Client: My target is Bacillus subtilis sporulation initiation phosphotransferase F: MMNEKILIVDDQYGIRILLNEVFNKEGYQTFQAANGLQALDIVTKERPDLVLLDMKIPGMDGIEILKRMKVIDENIRVIIMTAYGELDMIQESKELGALTHFAKPFDIDEIRDAVKKYLPLKSN

The starting antibody Fv is: VH: QVQLVQSGAEVKKPGASVKVSCKAFGYTFTVGAMHWVRQAPGQGLEWVGWINPEFGVTNYAQKFQGRVTMTRDTSISTAYMELSRLRSDDTAVYYCARFLQGEEPKYIWGQGTMVTVSS VL: DIQMTQSPSSVSASVGDRVTIACRASESRRLYFNWYQQRPGKAPQLLIYAADSLASGVPSRFSGSGSGTDFTLTINSLQPEDFATYYCQQPEGNPWTFGGGTKLEIK

Computed backbone of the complex, before any changes:
């Protein structure tokens, strides 16, 4: 039996480790990327079921990364993380198939509940 | 209001080519892949391939490699499937279809295009 | 490629009956199995997504279940409009694959 796979994309080490620990403890298989290029490599190699994508990573075009992920796997589930006031990016991400969004700073419990909703564990 | 509208029925002779169009309405055309699926009379559904309209990336079923070409024109929100060197067993209804990710996923199908290959 | 084995290929039933259709994938998939209804001369229409979730507008007499490699579609209390052909589909990876179909006919 294979565990559901989550990719965490955030340039902040503390956030990546926190989310990794939360979802690993819940029973998900977790992967981490610090930037979009690492994220696309992991999507290609590991085919995660859900991606938590920070759109605020410096030097990264978050919309382009989301588009590229959908070329690799049209079924990939994406939840984005943004700053307040990025309404156009949020709208464009949802048109590209992002499931929902969270503004930073975020509530860990809200992200955990959203992941359980969109990627429930089936066989643990 | 999301809709895929396909070109009309075609009758072709063996050895000819056919180009079927699929125009998208009610969503951003470049989002996600456009799939092509065919159904011979009285038969099941057979995947032909897909095109990603944003980047023009394609993937074809092995059976159709070398005979199918999928293209798109983003300025008119239209995808195309061209099948060459037609045979009588290519007679089928050809559907365009796509998956739209979201809170509730949607699978949208065109109405189908009958292609008849006969001498 | 994942092969989908759908059974039975046809079934005769009466209005009010309960019908169960099975679909088996050649490999385990984690995320999605879809079920479609197709009326003669029409495109397939989605009934069930993610194995057990009803598409919008689909009557509650339809239900889906299963995981891993084995999935079922159940129609409780068959109605006249339910006489159609049903297909399972796995939409993950390359290619999309479909079961061979189950033709549901009035007895």
């Amino acid at each position: 039996m294979m565990n559901e796979k989550i990719l965490i994309v955030d340039d902040q080490y503390g956030i990546r480790i926190l989310l990794n620990e939360v979802f690993n403890k819940e029973g998900y298989q977790t992967f981490q990327a610090a930037n979009g290029l690492q994220a696309l490599d992991i999507v290609t190699k590991e085919r995660p079921d859900l991606v938590l994508l920070d759109m605020k990573i410096p030097g990264m075009d978050g919309i382009e990364i989301l588009k590229r992920m959908k070329v690799i796997d049209e079924n990939i589930r994406v939840i984005i993380m943004t700053a307040y006031g990025e309404l156009d990016m949020i709208q464009e991400s949802k048109e590209l198939g992002a499931l929902t969004h969270f503004a930073k700073p975020f509530d860990i419990d809200e992200i955990r509940d959203a992941v359980k909703k969109y990627l429930p564990l089936k066989s643990n | 209001q999301v809709q895929l509208v396909q070109s009309g029925a075609e009758v072709k002779k063996p050895g000819a080519s056919v180009k079927v169009s699929c125009k998208a309405f009610g969503y951003t055309f470049t989002v996600g892949a456009m799939h092509w699926v065919r159904q011979a009379p009285g038969q099941g559904l057979e995947w032909v391939g897909w095109i990603n309209p944003e980047f023009g990336v394609t993937n074809y079923a092995q059976k159709f490699q070398g005979r199918v070409t999928m293209t798109r024109d983003t300025s008119i929100s239209t995808a195309y499937m061209e099948l060459s060197r037609l045979r009588s067993d290519d007679t089928a209804v050809y559907y365009c279809a796509r998956f739209l990710q979201g809170e509730e996923p949607k699978y949208i199908w065109g109405q189908g295009t009958m292609v008849t290959v006969s001498s | 490629d994942i092969q989908m084995t759908q059974s039975p290929s046809s079934v005769s039933a009466s209005v009010g009956d309960r019908v169960t259709i099975a679909c088996r994938a050649s490999e385990s998939r984690r995320l999605y199995f879809n079920w479609y209804q197709q009326r003669p001369g029409k495109a397939p229409q989605l009934l069930i997504y993610a194995a057990d979730s009803l598409a919008s507008g689909v009557p509650s007499r339809f239900s889906g279940s299963g995981s891993g490699t084995d999935f079922t579609l159940t129609i409780n209390s068959l109605q006249p409009e339910d006489f159609a052909t049903y297909y399972c589909q796995q939409p993950e990876g390359n290619p999309w694959t479909f079961g061979g179909g189950t033709k549901l006919e009035i007895k």

Where do they meet?

Consultant: VH covers the target's helical K67, R68 and V71 and reaches L96 and K117. VL faces D49 and R77, and both chains meet loop residues E74 and N75. Antibody residues carry VH or VL, numbered sequentially along each chain; unprefixed residues are the target's. All structures and binding outcomes here are computer predictions, not measurements.

Client: Do VH F55D and VH F99Q sacrifice binding strength?

Consultant: Yes, predicted strength falls sharply. In the parent, meaning the best design so far, VH F55 rests against K67, R68 and V71, and VH F99 against E74 and N75. The mutant has no reliable placement, so blaming the lost aromatic packing is an inference.

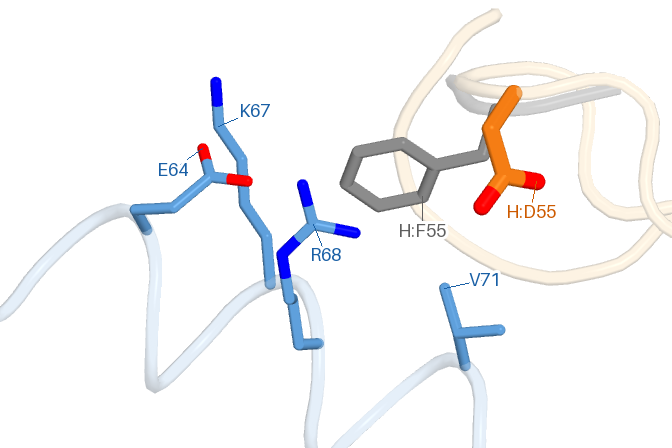
VH F55D near K67, R68 and V71, with the old side chain gray, the new orange and target residues blue. The close-ups each come from a single predicted structure, whose polar contacts are dashed; the text follows the consensus of the predictions, so the two can differ.

Client: Is binding preserved, improved or reduced following VH F99K and VL R30S?

Consultant: Greatly reduced, in the prediction. The replacements remove the ring beside E74 and N75 and CDR-L1's salt bridge to D49. No dependable complex emerges to show new contacts.

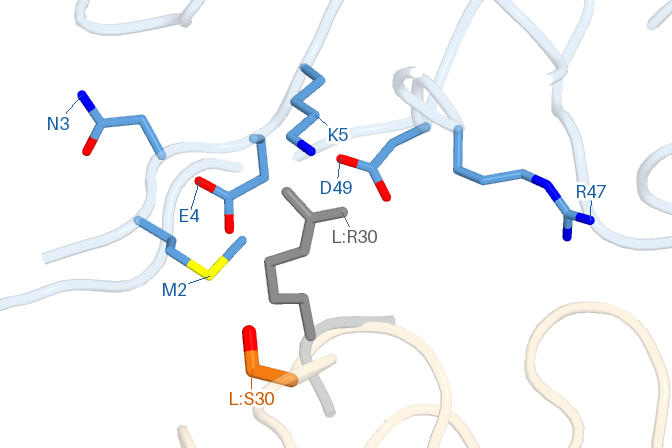
VL R30S near M2, K5 and D49.

Client: Is VH E54L with VH F99K an improvement over the parent?

Consultant: No, a predicted step backward. In CDR-H2, leucine touches K67 but cannot keep the salt bridge. In CDR-H3, lysine trades ring packing for a hydrogen bond to N75. Either could be responsible.

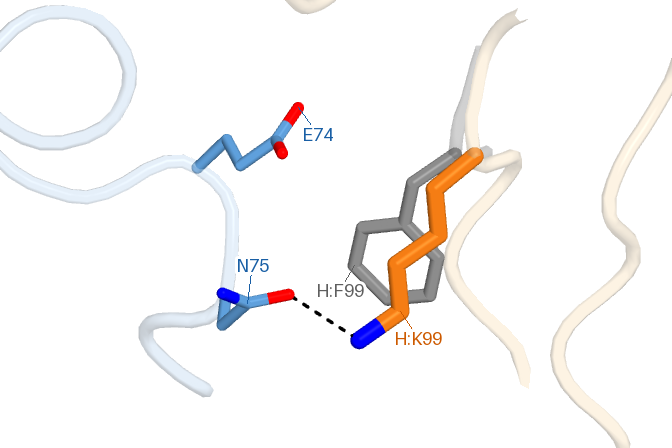
VH F99K beside E74 and N75.

Client: Do VH A33K and VH F99Q confer improved recognition?

Consultant: No, modelled recognition worsens greatly, with no trustworthy pose. VH A33 in CDR-H1 only grazes E74; lysine might crowd that spot, but the VH F99 ring disappears too.

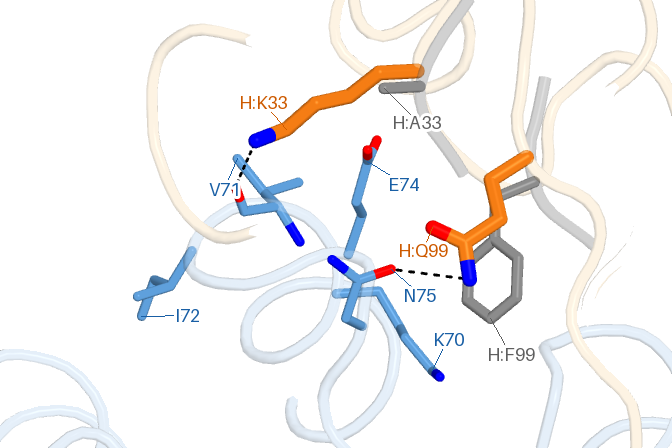
VH A33K and VH F99Q near V71, E74 and N75.

Client: Do VH W50F and VL R30K cost binding strength?

Consultant: No, predicted strength is preserved. VH W50 has only a glancing contact with V71 to lose, and lysine retains arginine's charge and salt bridge to D49. The parent stays.

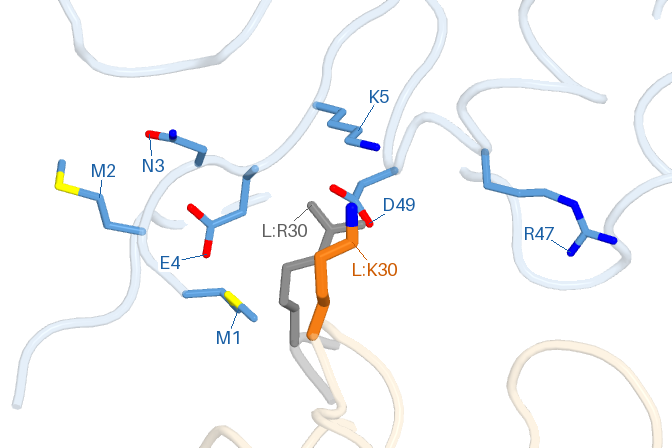
VL R30K near M1, M2 and D49.

Client: What happens to binding following VL G93L?

Consultant: It is predicted to hold, and the parent stays. Glycine at this CDR-L3 position skims R47; leucine merely skims R47 and N75, apparently finding little surface to bury.

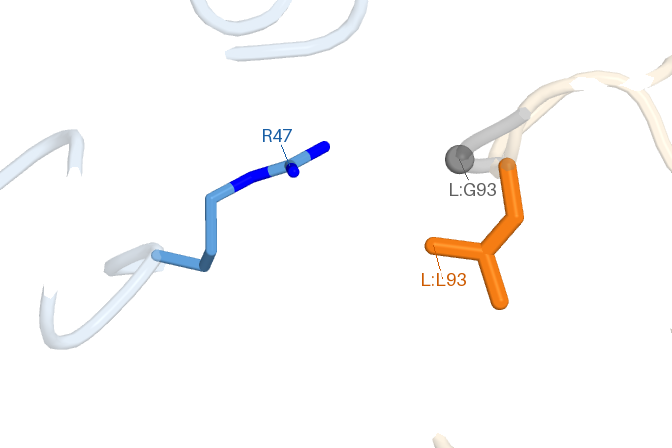
VL G93L beside R47.

Client: Does VH F55Y with VL L31G improve on the parent?

Consultant: Yes, a slight predicted improvement, making this mutant the parent. Tyrosine keeps a ring against K67 and V71 and adds a hydrogen bond to E64. That may outweigh losing leucine's contacts with D49, R77 and L119, though neither replacement is isolated.

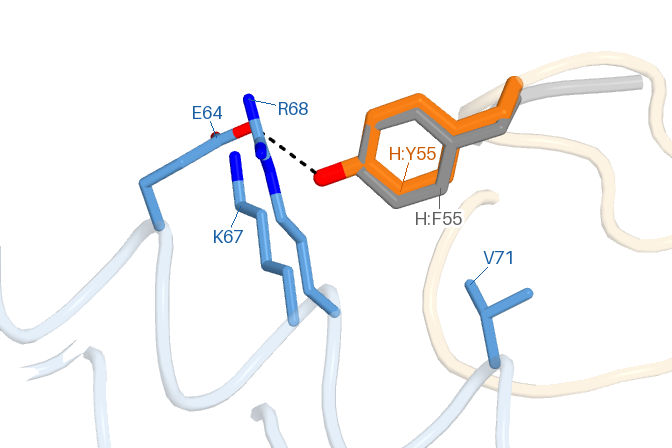
VH F55Y among E64, K67 and V71.

Client: Do VH F99N and VL R30S improve recognition?

Consultant: No, computed recognition is far worse. Asparagine hydrogen-bonds to N75 in place of ring packing, while serine offers D49 a hydrogen bond where arginine forms salt bridges with D49 and D73. The smaller polar groups seem not to compensate.

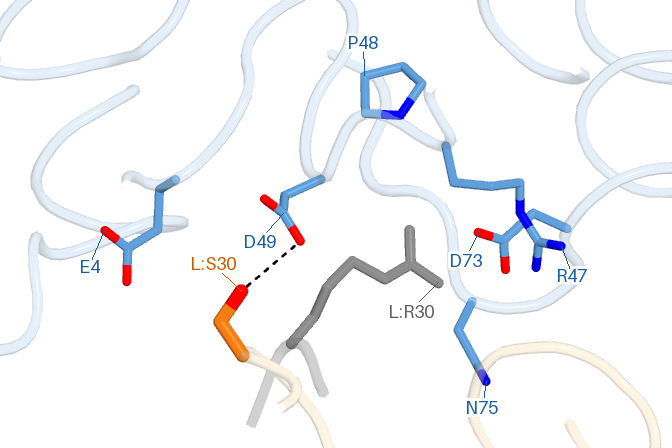
VL R30S near E4, D49 and D73.

Client: Does VH E54L alone sacrifice strength?

Consultant: Yes, predicted strength drops. Leucine still lies against K67, but the salt bridge is gone, as is VH Y55's packing on that lysine. Charge pairing probably matters here.

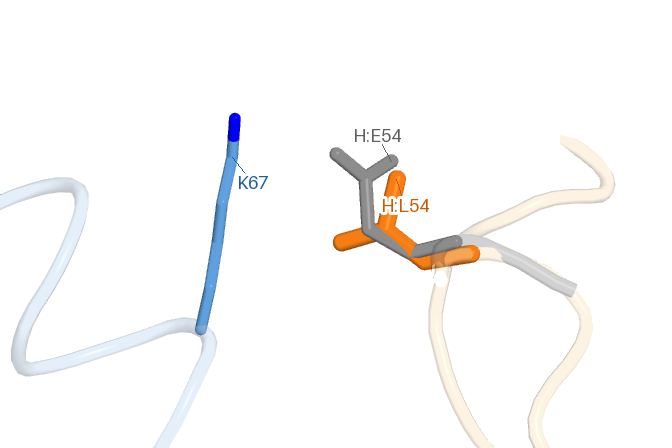
VH E54L beside K67.

Client: Is binding preserved, improved or reduced with VL P91T?

Consultant: Improved, by prediction, so the replacement is carried forward. Both residues hydrogen-bond to N75 through the CDR-L3 backbone, and the contacts don't explain the gain.

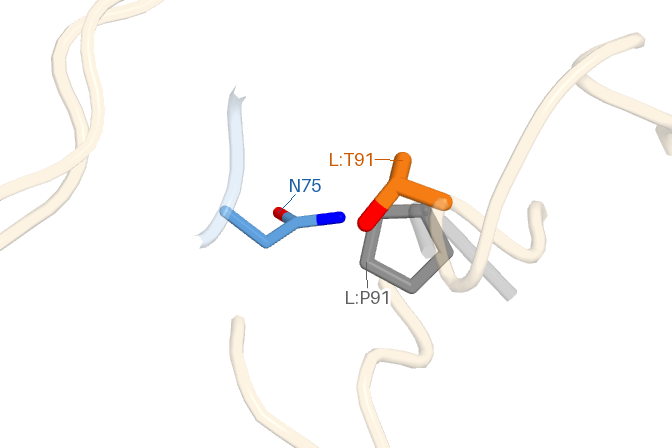
VL P91T beside N75.

Client: Is VH F99G with VL R30S better than this parent?

Consultant: No, a large predicted step backward. Glycine scarcely reaches E74, and serine forfeits the D49 and D73 salt bridges. New contacts, including VH A33 with E74 and the serine's backbone with R77, appear insufficient.

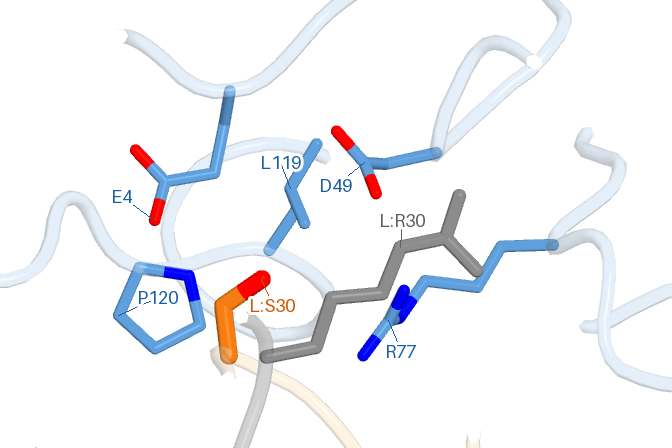
VL R30S near E4, D49 and R77, with the old binder overlaid on the new pose.

Client: Does VH E54D confer better recognition?

Consultant: No; predicted recognition is essentially unaffected, and the parent stays. The shorter aspartate loses packing against K67 but keeps the salt bridge. Set beside the leucine result, this suggests charge matters more than length.

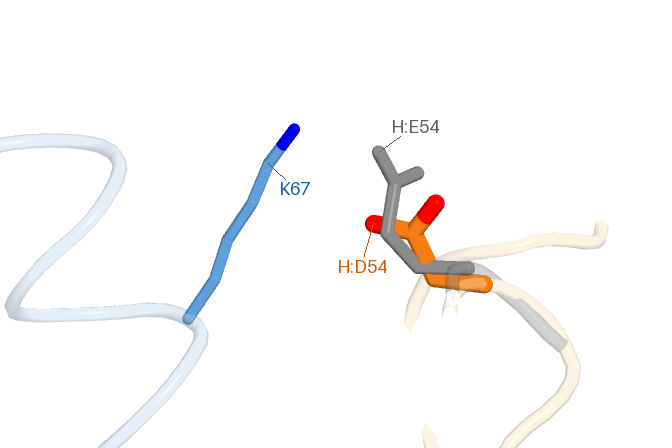
VH E54D beside K67.

Client: Does VL Y32D give up binding strength?

Consultant: Yes, modelled binding weakens. Aspartate gains a salt bridge to R77, but tyrosine's packing against N75 disappears, along with VL T91's backbone bond there. Enclosing N75 seems worth more than the added charge pair.

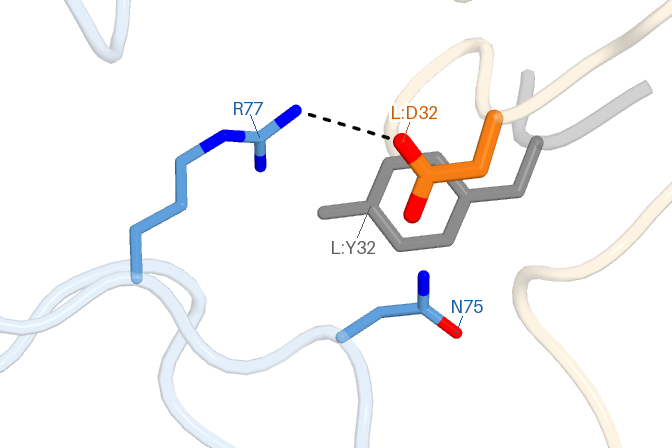
VL Y32D beside N75 and R77.

Client: How does binding fare following VH G102S and VL G31L?

Consultant: It is predicted to improve, giving a new parent. Serine settles against G97, which glycine only brushes. The restored leucine again covers D49, R77 and L119, although VL R30 loses its D49 salt bridge. Closer packing may explain the gain, but neither replacement earns sole credit.

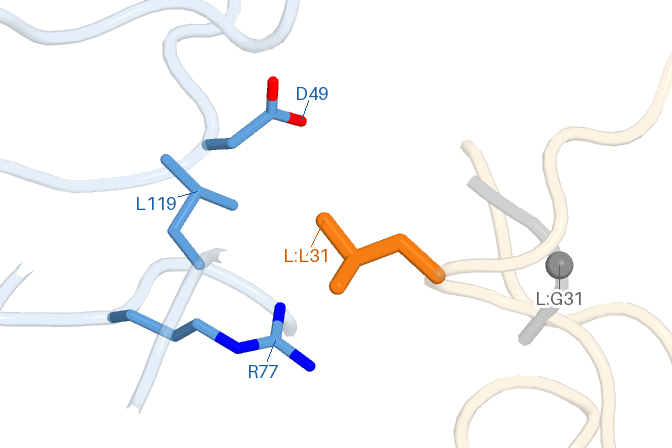
VL G31L among D49, R77 and L119.

Client: Is VH F99N with VL Y32E an improvement?

Consultant: No, a major predicted setback, and the pose shifts. Asparagine hardly reaches E74, where phenylalanine packs, and glutamate loses tyrosine's contacts with D49 and N75. The acidic D49 may also repel it.

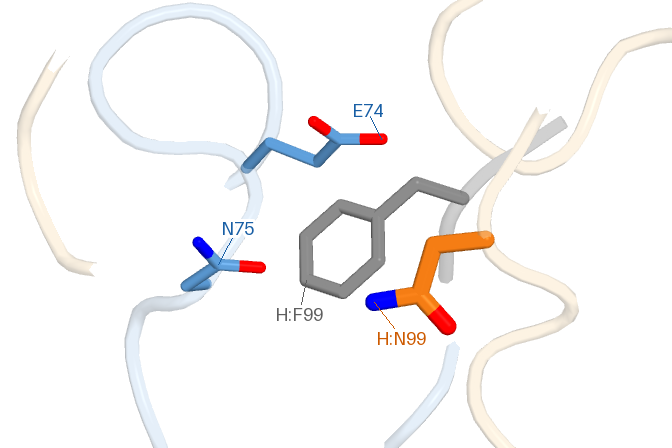
VH F99N beside E74 and N75.

Client: Does VL D52S improve recognition?

Consultant: No; computed recognition is about the same, so the parent stays. Neither side chain at this CDR-L2 position holds a consistent target contact in this comparison.

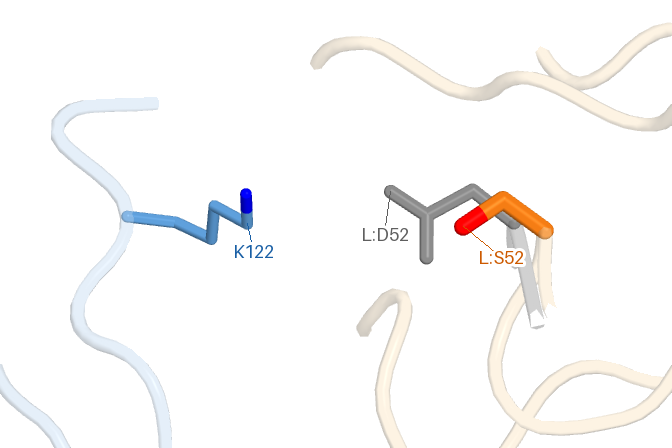
VL D52S near K122.

Client: Does VL R30E sacrifice strength?

Consultant: No, expected strength is preserved, and the parent stays. The arginine now only brushes K122 and S123, and glutamate similarly brushes K122 and N124. With VL R29 pairing with D49 in this parent, the position seems free to reverse charge.

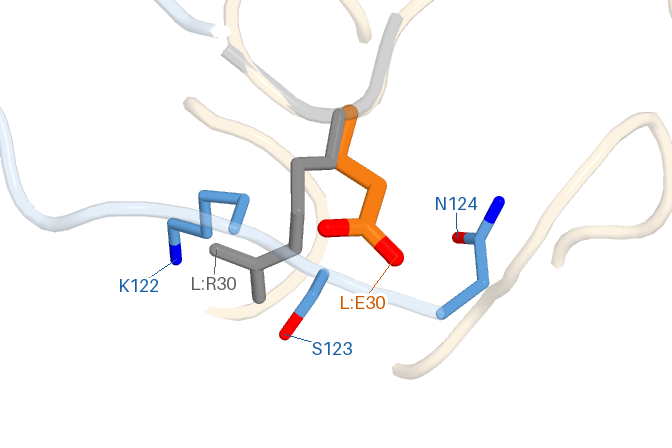
VL R30E near K122, S123 and N124.

Client: Is binding preserved, improved or reduced following VH Q101L and VL D52S?

Consultant: Sharply reduced, in the prediction. Leucine keeps glutamine's backbone bond to K70 and packing against N75 but loses R77, as does VL L31. Since VL D52S alone is neutral, VH Q101L is the likely cause, perhaps because leucine suits these polar surroundings poorly.

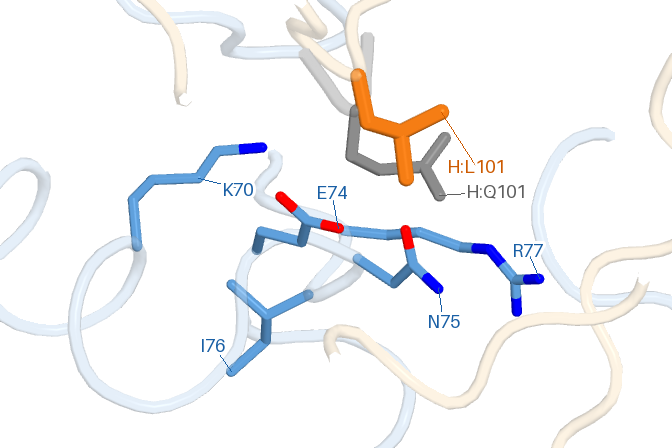
VH Q101L among K70, N75 and R77.

Client: Which design comes out best?

Consultant: The one carrying VH F55Y, VH G102S and VL P91T, with VL L31 restored. It has a confidently modelled interface and is predicted to bind far better than the start: VH: QVQLVQSGAEVKKPGASVKVSCKAFGYTFTVGAMHWVRQAPGQGLEWVGWINPEYGVTNYAQKFQGRVTMTRDTSISTAYMELSRLRSDDTAVYYCARFLQSEEPKYIWGQGTMVTVSS VL: DIQMTQSPSSVSASVGDRVTIACRASESRRLYFNWYQQRPGKAPQLLIYAADSLASGVPSRFSGSGSGTDFTLTINSLQPEDFATYYCQQTEGNPWTFGGGTKLEIK

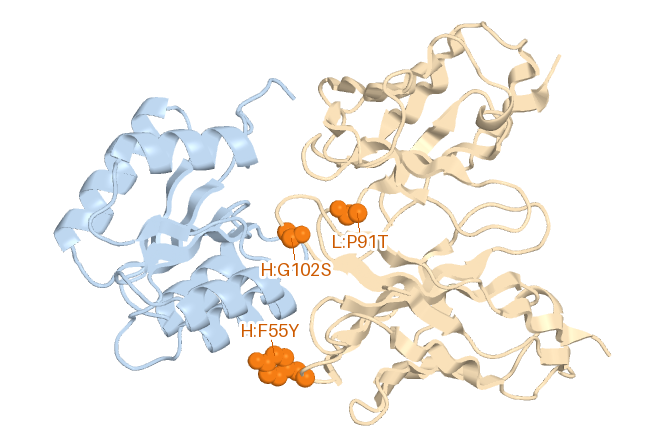
The final complex, target pale blue and binder pale orange, with side chains differing from the start as orange spheres.

Client: What does this target want from a binder?

Consultant: The predictions favor enclosing E74 and N75, with aromatic packing from VH F99 and VL Y32, glutamine at VH 101, and hydrogen bonds from VH H35, VL W96 and VL T91. Along the helix, they favor an acid at VH 54 for K67 and an aromatic at VH 55, where tyrosine also reaches E64. Leucine at VL 31 and serine at VH 102 are favored as a pair.

They argue against leucine at VH 54 or VH 101 and acids at VL 32. Every mutant lacking VH F99 also fares worse, though each carries a second replacement, so keeping that ring is the safer choice.